The target was a cyclic nucleotide-binding domain-containing protein from Chryseobacterium, possibly just one domain of it: MIFNEELLLSLGAEMQTYKANEVIFTEGGQPNYFYQIIHGSVKLNNYQEDGREFIHSVPFKGHCFGETFLFSEVPYPINAIALEDSDILRLPKLKFLAF

The starting binder was a nanobody of 126 residues: QVQLVESGGGLVQAGGSLRLSCAASGRTSSILAMGWFRQAQGKEREFVATINLNTGRTYYTNSVKGRFTISRDDATNTVYLQMNSLKPEDTAIYYCAAVGFDPGGGGYYYNYKYYWGQGTQVTVSS

Here is the predicted structure of the unmutated complex.
Amino acid sequence: MIFNEELLLSLGAEMQTYKANEVIFTEGGQPNYFYQIIHGSVKLNNYQEDGREFIHSVPFKGHCFGETFLFSEVPYPINAIALEDSDILRLPKLKFLAF
Amino acid sequence: QVQLVESGGGLVQAGGSLRLSCAASGRTSSILAMGWFRQAQGKEREFVATINLNTGRTYYTNSVKGRFTISRDDATNTVYLQMNSLKPEDTAIYYCAAVGFDPGGGGYYYNYKYYWGQGTQVTVSS
């Protein structure tokens, strides 16, 4: 589902710019934001102890990610990494949950 | 889609130990992580421990670090919570939880969903 960008901004979302390969969040980190991709793409993955990668999905323009983990205080089970230069709206946890 | 069944709860004296088990069944290949939450009477459910089924990494809430250990049996999709040095404040209903992909989502979501067990009571007497 694409949320209206103006709506997200009115709720307090901020545009963030990520360069290719920049980490957005990591496995084990605290969930703090809802994310919606405005431009670009993100891989959701894990790395094994030996460095092997498993990519679960590749959200792109219009896709949201990260929101599922906000409801339970569970550490992120995956990494989010920009695959290309990306513009992503992020909305703080408390504002998203109040919405 | 995914069913979780907990076992191993009971009554134990402070300082004692219990081992909880959670067996997952159904569409288990979609599960990313499994873990434990607990809810004491009159309180909100709180995170206890998780294990990432892809990486094997474990995570704990601060109050249980060093006392609780989560582990898994890869062959059976079963996770365990070894609870040592139990305290009265550990008294709660312990719920197994799993997070995985939900393939029923359409459009622009990547659908992760939590699955919950029925809970098992752990009571720690002083």

The site on the target combined strands and loops. The strands carried L44, N46, F54, H56 and S57, while the loops supplied the acidic E27, the stretch from V58 to F60, and a largely hydrophobic run from T68 to I78. Residues are numbered sequentially along each chain, without an antibody numbering scheme.

Every structure and binding effect described here was computed, and none was measured. Each step edited the running best and was compared with it. The first running best was the starting nanobody, which could not be placed reliably on the target.

## Step 1: Y112D

Y112D, in the binder's CDR3, was predicted to weaken binding. It replaced a large aromatic ring with a short, negatively charged side chain. Neither version had a trustworthy position on the target, so contacts could not explain the result. The edit was dropped.

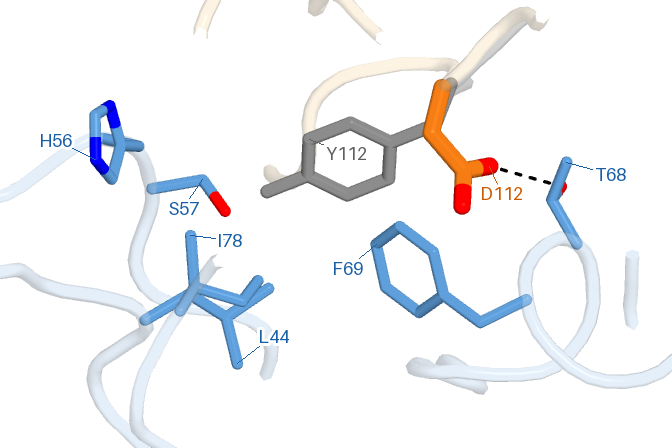
Y112D near target L44, T68, F69 and I78, with the old side chain gray, the new one orange and target residues blue. Only one of the repeated predictions is pictured each time, with dashes for its possible hydrogen bonds; the discussion ignores those that don't recur across predictions.

## Step 2: Y59K

In CDR2, Y59K was computed to be unfavorable. A flexible, positively charged lysine offers less flat surface than tyrosine, but with the binding mode still uncertain, no particular contact could be blamed. The binder kept Y59.

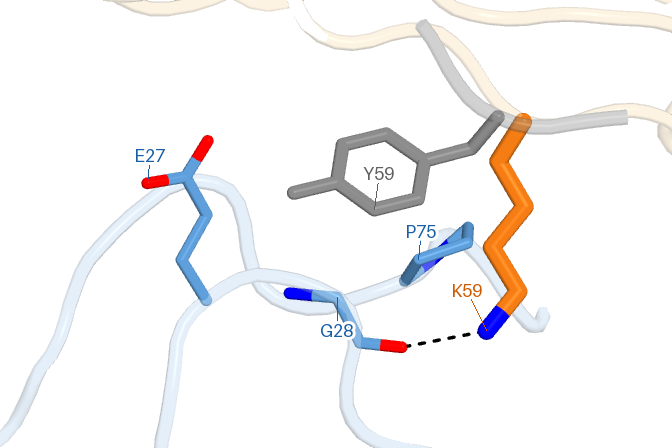
Y59K beside target E27, G28 and P75.

## Step 3: Y59K and F101Y

Pairing Y59K with the CDR3 edit F101Y, which added a hydroxyl to the ring, was expected to hurt. The complex remained unresolved, leaving no interface to interpret, and neither edit was kept.

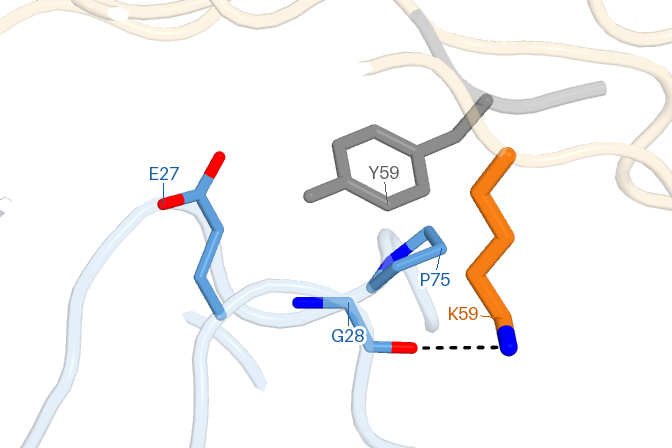
The Y59K edit of this pair, with target E27, G28 and P75.

## Step 4: A33R

A33R, in CDR1, was inferior by the score. It put a long, charged side chain in place of a methyl group. No dependable placement emerged to show why this mattered, and alanine stayed.

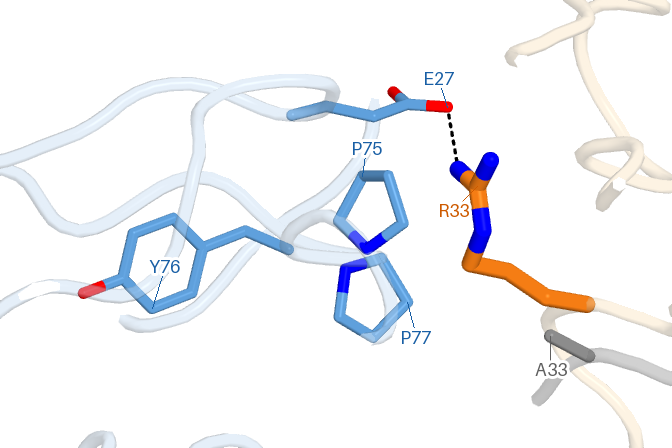
A33R near target E27, P75, Y76 and P77.

## Step 5: T55R and Y108F

T55R in CDR2 and Y108F in CDR3 were together predicted to diminish binding. One added bulk and charge, and the other removed a hydroxyl. Their effects could be neither separated nor traced to contacts, so the starting nanobody remained the running best.

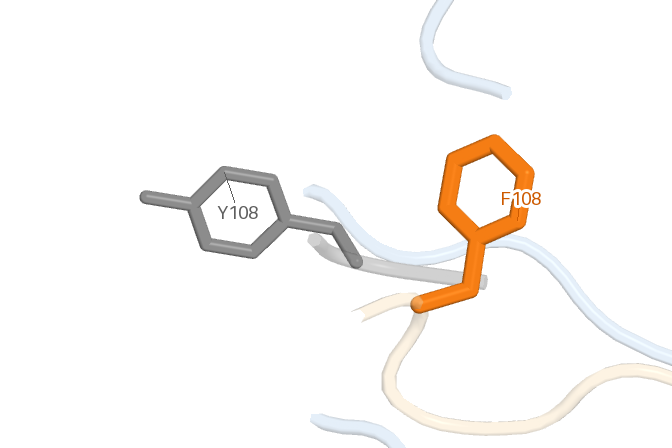
Y108F, with the old binder laid onto the new pose and no target residue close enough to draw.

## Step 6: N54H and Y110R

N54H in CDR2, combined with Y110R in CDR3, was predicted to strengthen binding. The nanobody now took up a well-defined position. Its H54 lay against target F54 and H56 and made a backbone hydrogen bond to target Q48, while the backbone of binder R110 bonded to target S57.

A histidine ring plausibly suited those aromatic neighbors better than asparagine, although neither edit was tested alone. Both entered the running best.

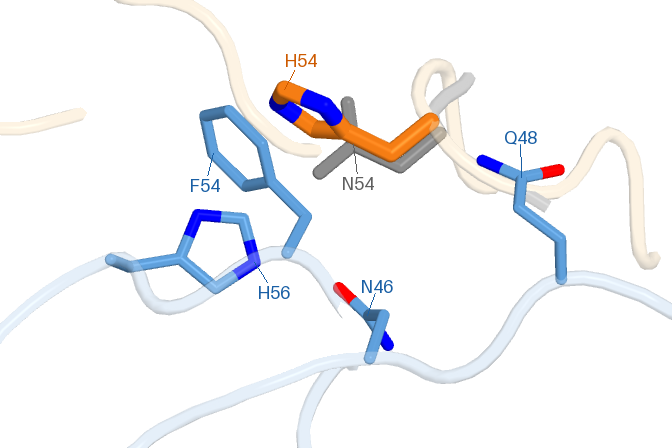
N54H among target N46, Q48, F54 and H56.

## Step 7: T55I and R57K

The CDR2 pair T55I and R57K was expected to hurt. Binder T55 had hydrogen-bonded to target E27 and rested on target N46. Binder R57 had formed a salt bridge with the same glutamate and a hydrogen bond to the backbone of target Y47.

After the edits, the placement became uncertain again. Isoleucine has no hydroxyl, and lysine keeps arginine's charge but has less reach and fewer ways to donate hydrogen bonds. Either change might have loosened the hold on E27, and both were discarded.

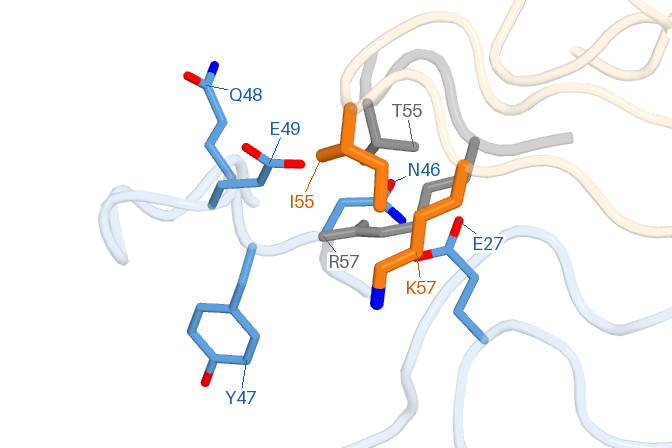
T55I and R57K near target E27, N46 and Y47.

## Step 8: T55H

On its own, T55H was computed to be strongly unfavorable. Threonine's contacts with target E27 and N46 gave way to a complex that could not be modelled reliably. Histidine can donate a hydrogen bond, so its size or geometry was a likelier problem than a lack of polarity. It was not kept.

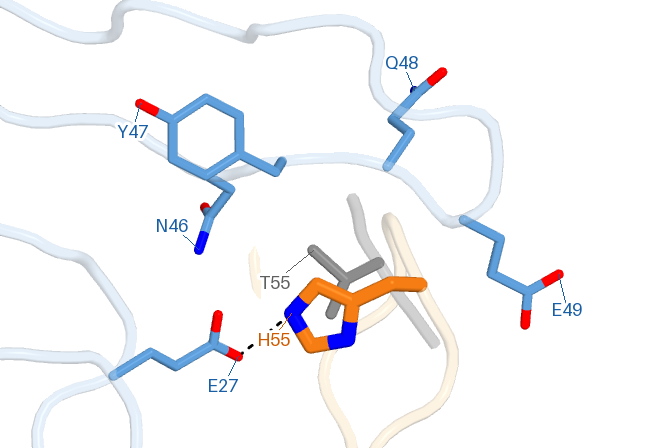
T55H with target E27, N46 and Q48.

## Step 9: T55S and Y108R

T55S together with Y108R was predicted to boost binding. Binder S55 preserved the hydrogen bond to target E27 but no longer leaned on N46. Binder R108 retained the backbone-to-backbone hydrogen bond and the packing with target V58, while giving up tyrosine's contact with target F60. Binder H54 also lost its bond to target Q48.

These losses did not explain the gain, and neither edit could be credited alone. Still, serine fitted the idea that position 55 suited a small side chain with a hydroxyl. Both edits were carried forward.

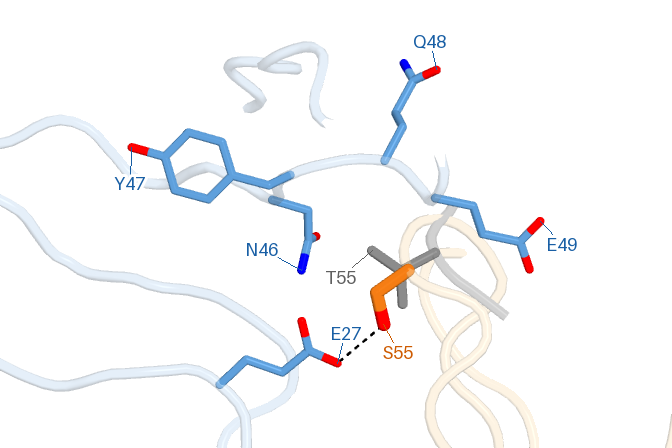
T55S beside target E27 and N46.

## Step 10: G56V and F101Y

G56V in CDR2 plus F101Y was inferior by the score. Valine settled against target E49, which glycine had only grazed, and binder Y114 picked up target V74. However, binder F101 had lain against target H56, S57 and I78, whereas Y101 held no consistent contact.

That loss may have outweighed the gains, though replacing a flexible glycine could also have strained CDR2. Neither edit was retained.

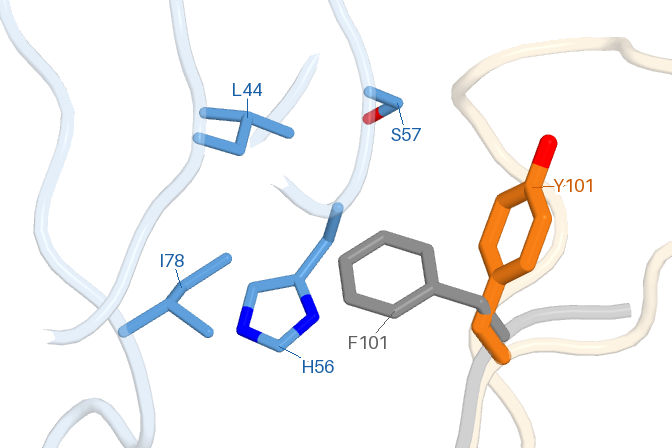
The F101Y edit of this pair, near target L44, H56, S57 and I78.

## Step 11: F101Y

Made alone, F101Y was predicted to weaken binding. The tyrosine touched target H56 but lost phenylalanine's contacts with S57 and I78, and binder Y109 came away from target P59. With the surrounding CDR3 residues as they then stood, the extra hydroxyl seemed hard to accommodate. The running best kept F101.

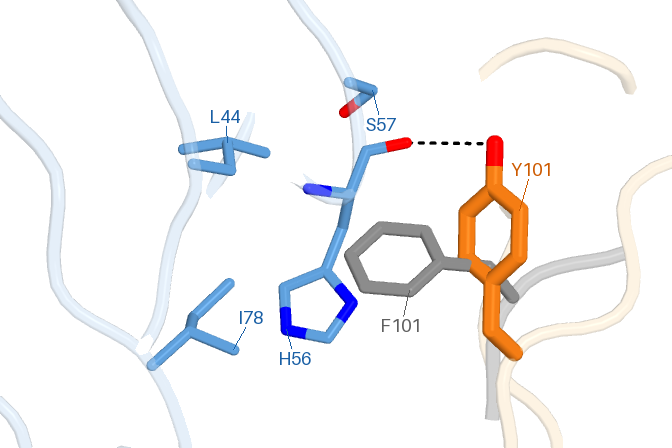
F101Y alone, with target L44, H56, S57 and I78.

## Step 12: Y59K and F101R

Y59K with F101R was expected to hurt severely. In the running best, binder Y59 hydrogen-bonded to target E27 and spread its ring over E27, G28 and P75, while binder F101 covered target H56, S57 and I78. The variant had no reliable binding mode.

Lysine might have paired with E27, but it could not reproduce the ring's packing, and arginine brought a charge to a partly hydrophobic patch. Either could have contributed, and both were rejected.

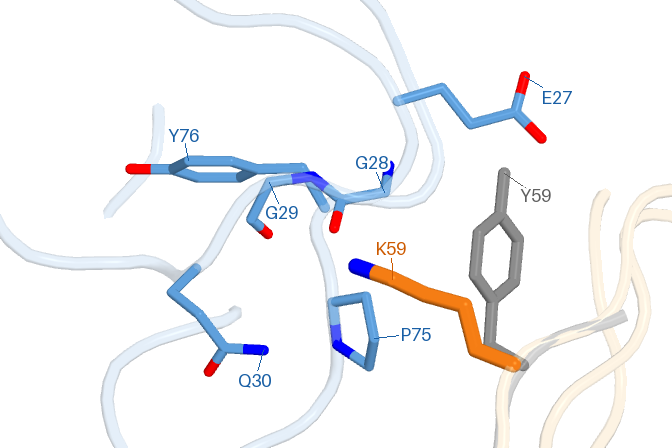
Y59K near target E27, G28 and P75, with the variant laid onto the earlier design's pose.

## Step 13: Y109M

The CDR3 edit Y109M was computed to be unfavorable. Tyrosine had nestled against target P59 and H63 and hydrogen-bonded to the backbone of C64. Methionine only brushed target I2, H63 and E67. This spot appeared to need both a flat ring and a polar tip, so Y109 stayed.

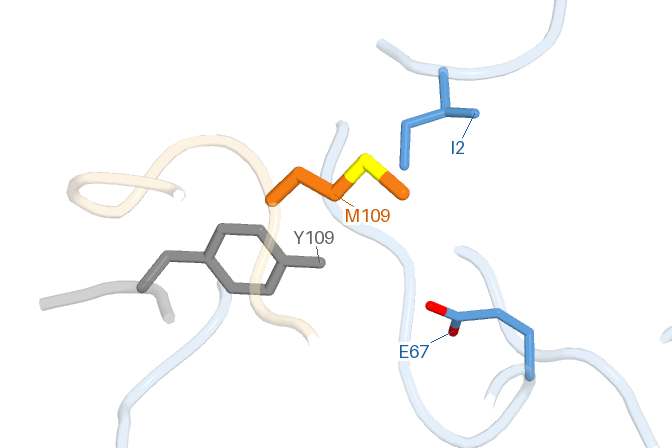
Y109M with target I2 and E67, the old binder laid onto the new pose.

## Step 14: Y112M

Y112M was superior by the score. Tyrosine had contacted target L44, T68, F69 and I78, and methionine held on to just T68 and F69. Elsewhere, binder Y109 gained a contact with target V58.

The contacts did not fully account for the improvement. A slimmer, flexible side chain that was still hydrophobic may have let CDR3 settle more comfortably. M112 joined the running best.

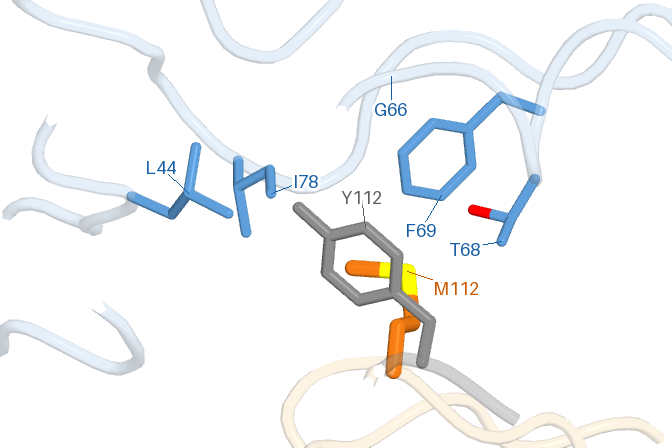
Y112M among target L44, T68, F69 and I78.

## Step 15: L32Q and Y114L

L32Q in CDR1 and Y114L in CDR3 were jointly predicted to diminish binding. Glutamine kept leucine's contacts with target H56, P77 and I78 and added hydrogen bonds to N46 and the backbone of P77. Binder L114 still reached target T68 but lost F69, which binder V99 now touched.

New hydrogen bonds may not repay the cost of burying a polar group, and losing the aromatic contact with F69 may also have mattered. The two causes could not be separated, and both edits were dropped.

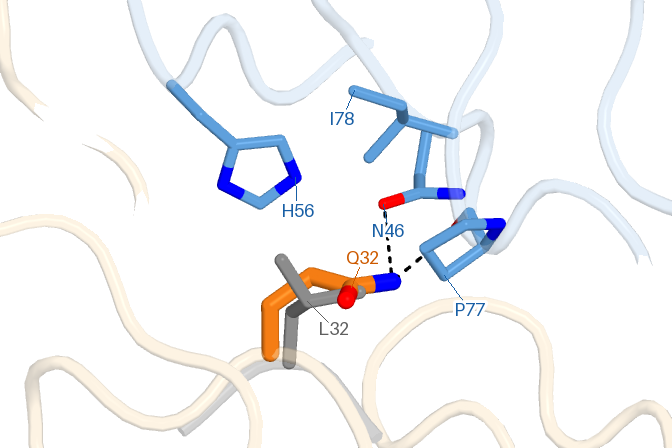
L32Q with target N46, H56, P77 and I78.

## Step 16: A33H

A33H was expected to hurt. Histidine pressed against target P77, which alanine had scarcely reached. Meanwhile, binder V99 shifted from P77 to target F69, and binder F101 lost target L44 and I78. The larger residue apparently gained its contact by displacing its neighbors, so A33 was retained.

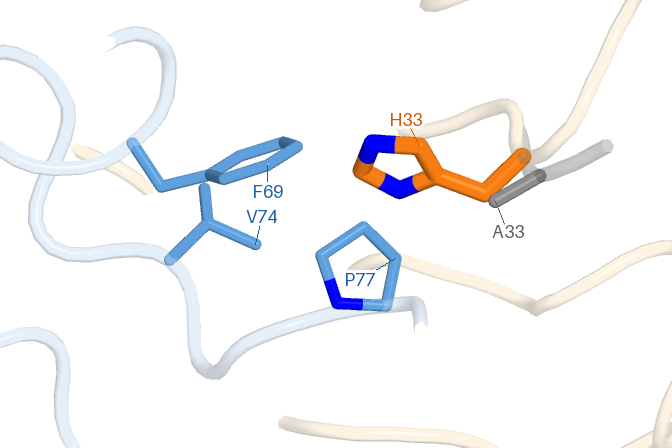
A33H near target F69, V74 and P77.

## Step 17: F101Y

F101Y, now made alongside M112, was predicted to strengthen binding. Tyrosine kept phenylalanine's contacts with target L44, H56 and S57 but lost I78. In the binder's framework, F47 gained target E73 and F37 lost target S72, while binder V99 left target P77.

These exchanges offered no clear explanation, but the comparison with step 11 was instructive, because the backgrounds differed only by Y112M. Binder positions 101 and 112 bordered the same patch, so the slimmer methionine may have made room for the hydroxyl. Y101 was carried forward.

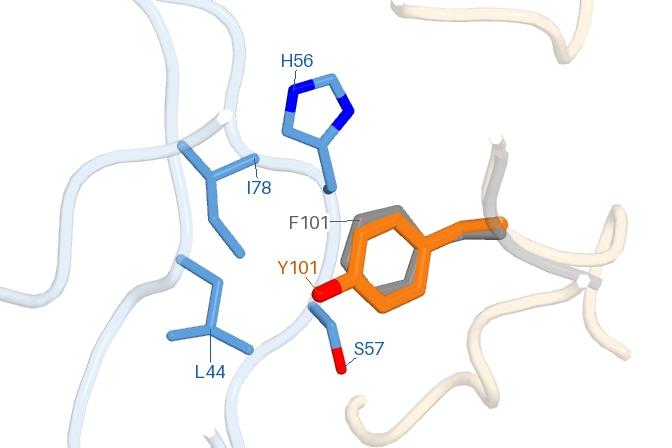
F101Y in this background, with target L44, H56, S57 and I78.

## Step 18: Y101A

Y101A was computed to be favorable. Alanine touched only target H56, giving up L44 and S57. In return, binder M112 reached target L44 and formed a backbone hydrogen bond to T68, and binder V99 recovered target P77.

With M112 present, a ring at 101 was evidently dispensable, and removing it probably let the neighboring residues seat more closely. A101 became part of the running best.

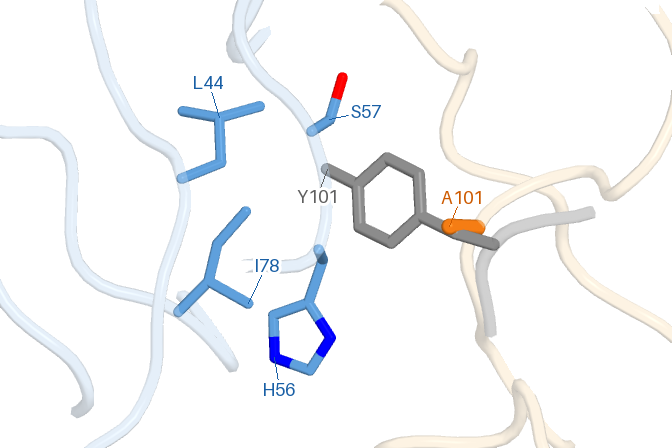
Y101A facing target L44, H56, S57 and I78.

## Step 19: R108S

R108S was predicted to leave binding about the same. Serine lost arginine's packing against target V58 but kept the backbone-to-backbone hydrogen bond with it. This suggested that the main chain did most of the work at position 108. The running best retained R108.

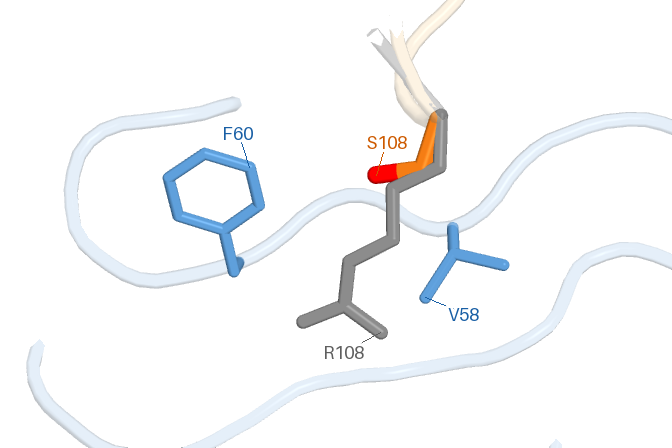
R108S beside target V58 and F60.

## What the predictions favor

The overall best design came from step 18 and differed from the start by N54H, T55S, F101A, Y108R, Y110R and Y112M. It was predicted to bind far better than the starting nanobody, with a confidently modelled interface.

Its sequence was: QVQLVESGGGLVQAGGSLRLSCAASGRTSSILAMGWFRQAQGKEREFVATINLHSGRTYYTNSVKGRFTISRDDATNTVYLQMNSLKPEDTAIYYCAAVGADPGGGGRYRNMKYYWGQGTQVTVSS

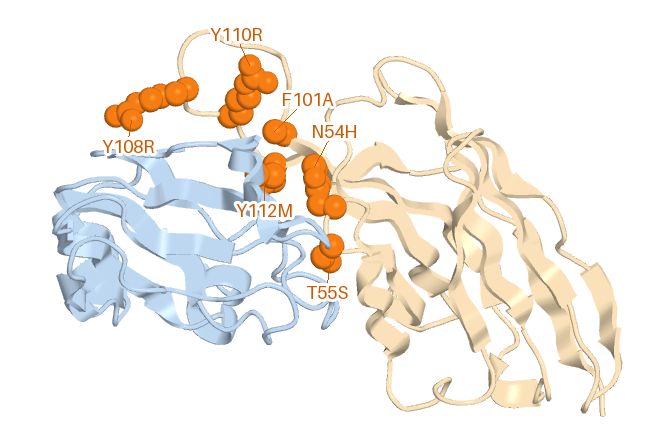
The whole final complex, with the target pale blue, the binder pale orange and the side chains that differ from the start as orange spheres.

The predictions favored hydrophobic coverage of the target's run from T68 to I78. Binder M112 and Y114 covered T68 and F69, and binder L32 and V99 met P77. Framework residues F37, F47 and W116 extended the interface over target F71, V74 and P75, although they were never varied. With a flexible methionine at binder position 112, alanine was the best residue tried at neighboring 101.

Around target E27, the predictions favored hydroxyl donors: a small one at binder position 55 and a tyrosine at 59. Nearby, binder H54 supplied a ring against target F54 and H56. Along target S57 and V58, binder positions 110 and 108 contributed backbone hydrogen bonds, with arginine and serine about equal at 108. Between them, Y109 provided a ring for target P59 and H63 and a hydrogen bond to the backbone of C64.

The changes to avoid, by these predictions, were added bulk at binder positions 33 and 55, loss of the tyrosine at 59 or 109, and a negative charge at 112. Extra contacts at one residue were a poor guide, and the designs that fared best appeared to leave neighboring side chains room to fit the target together.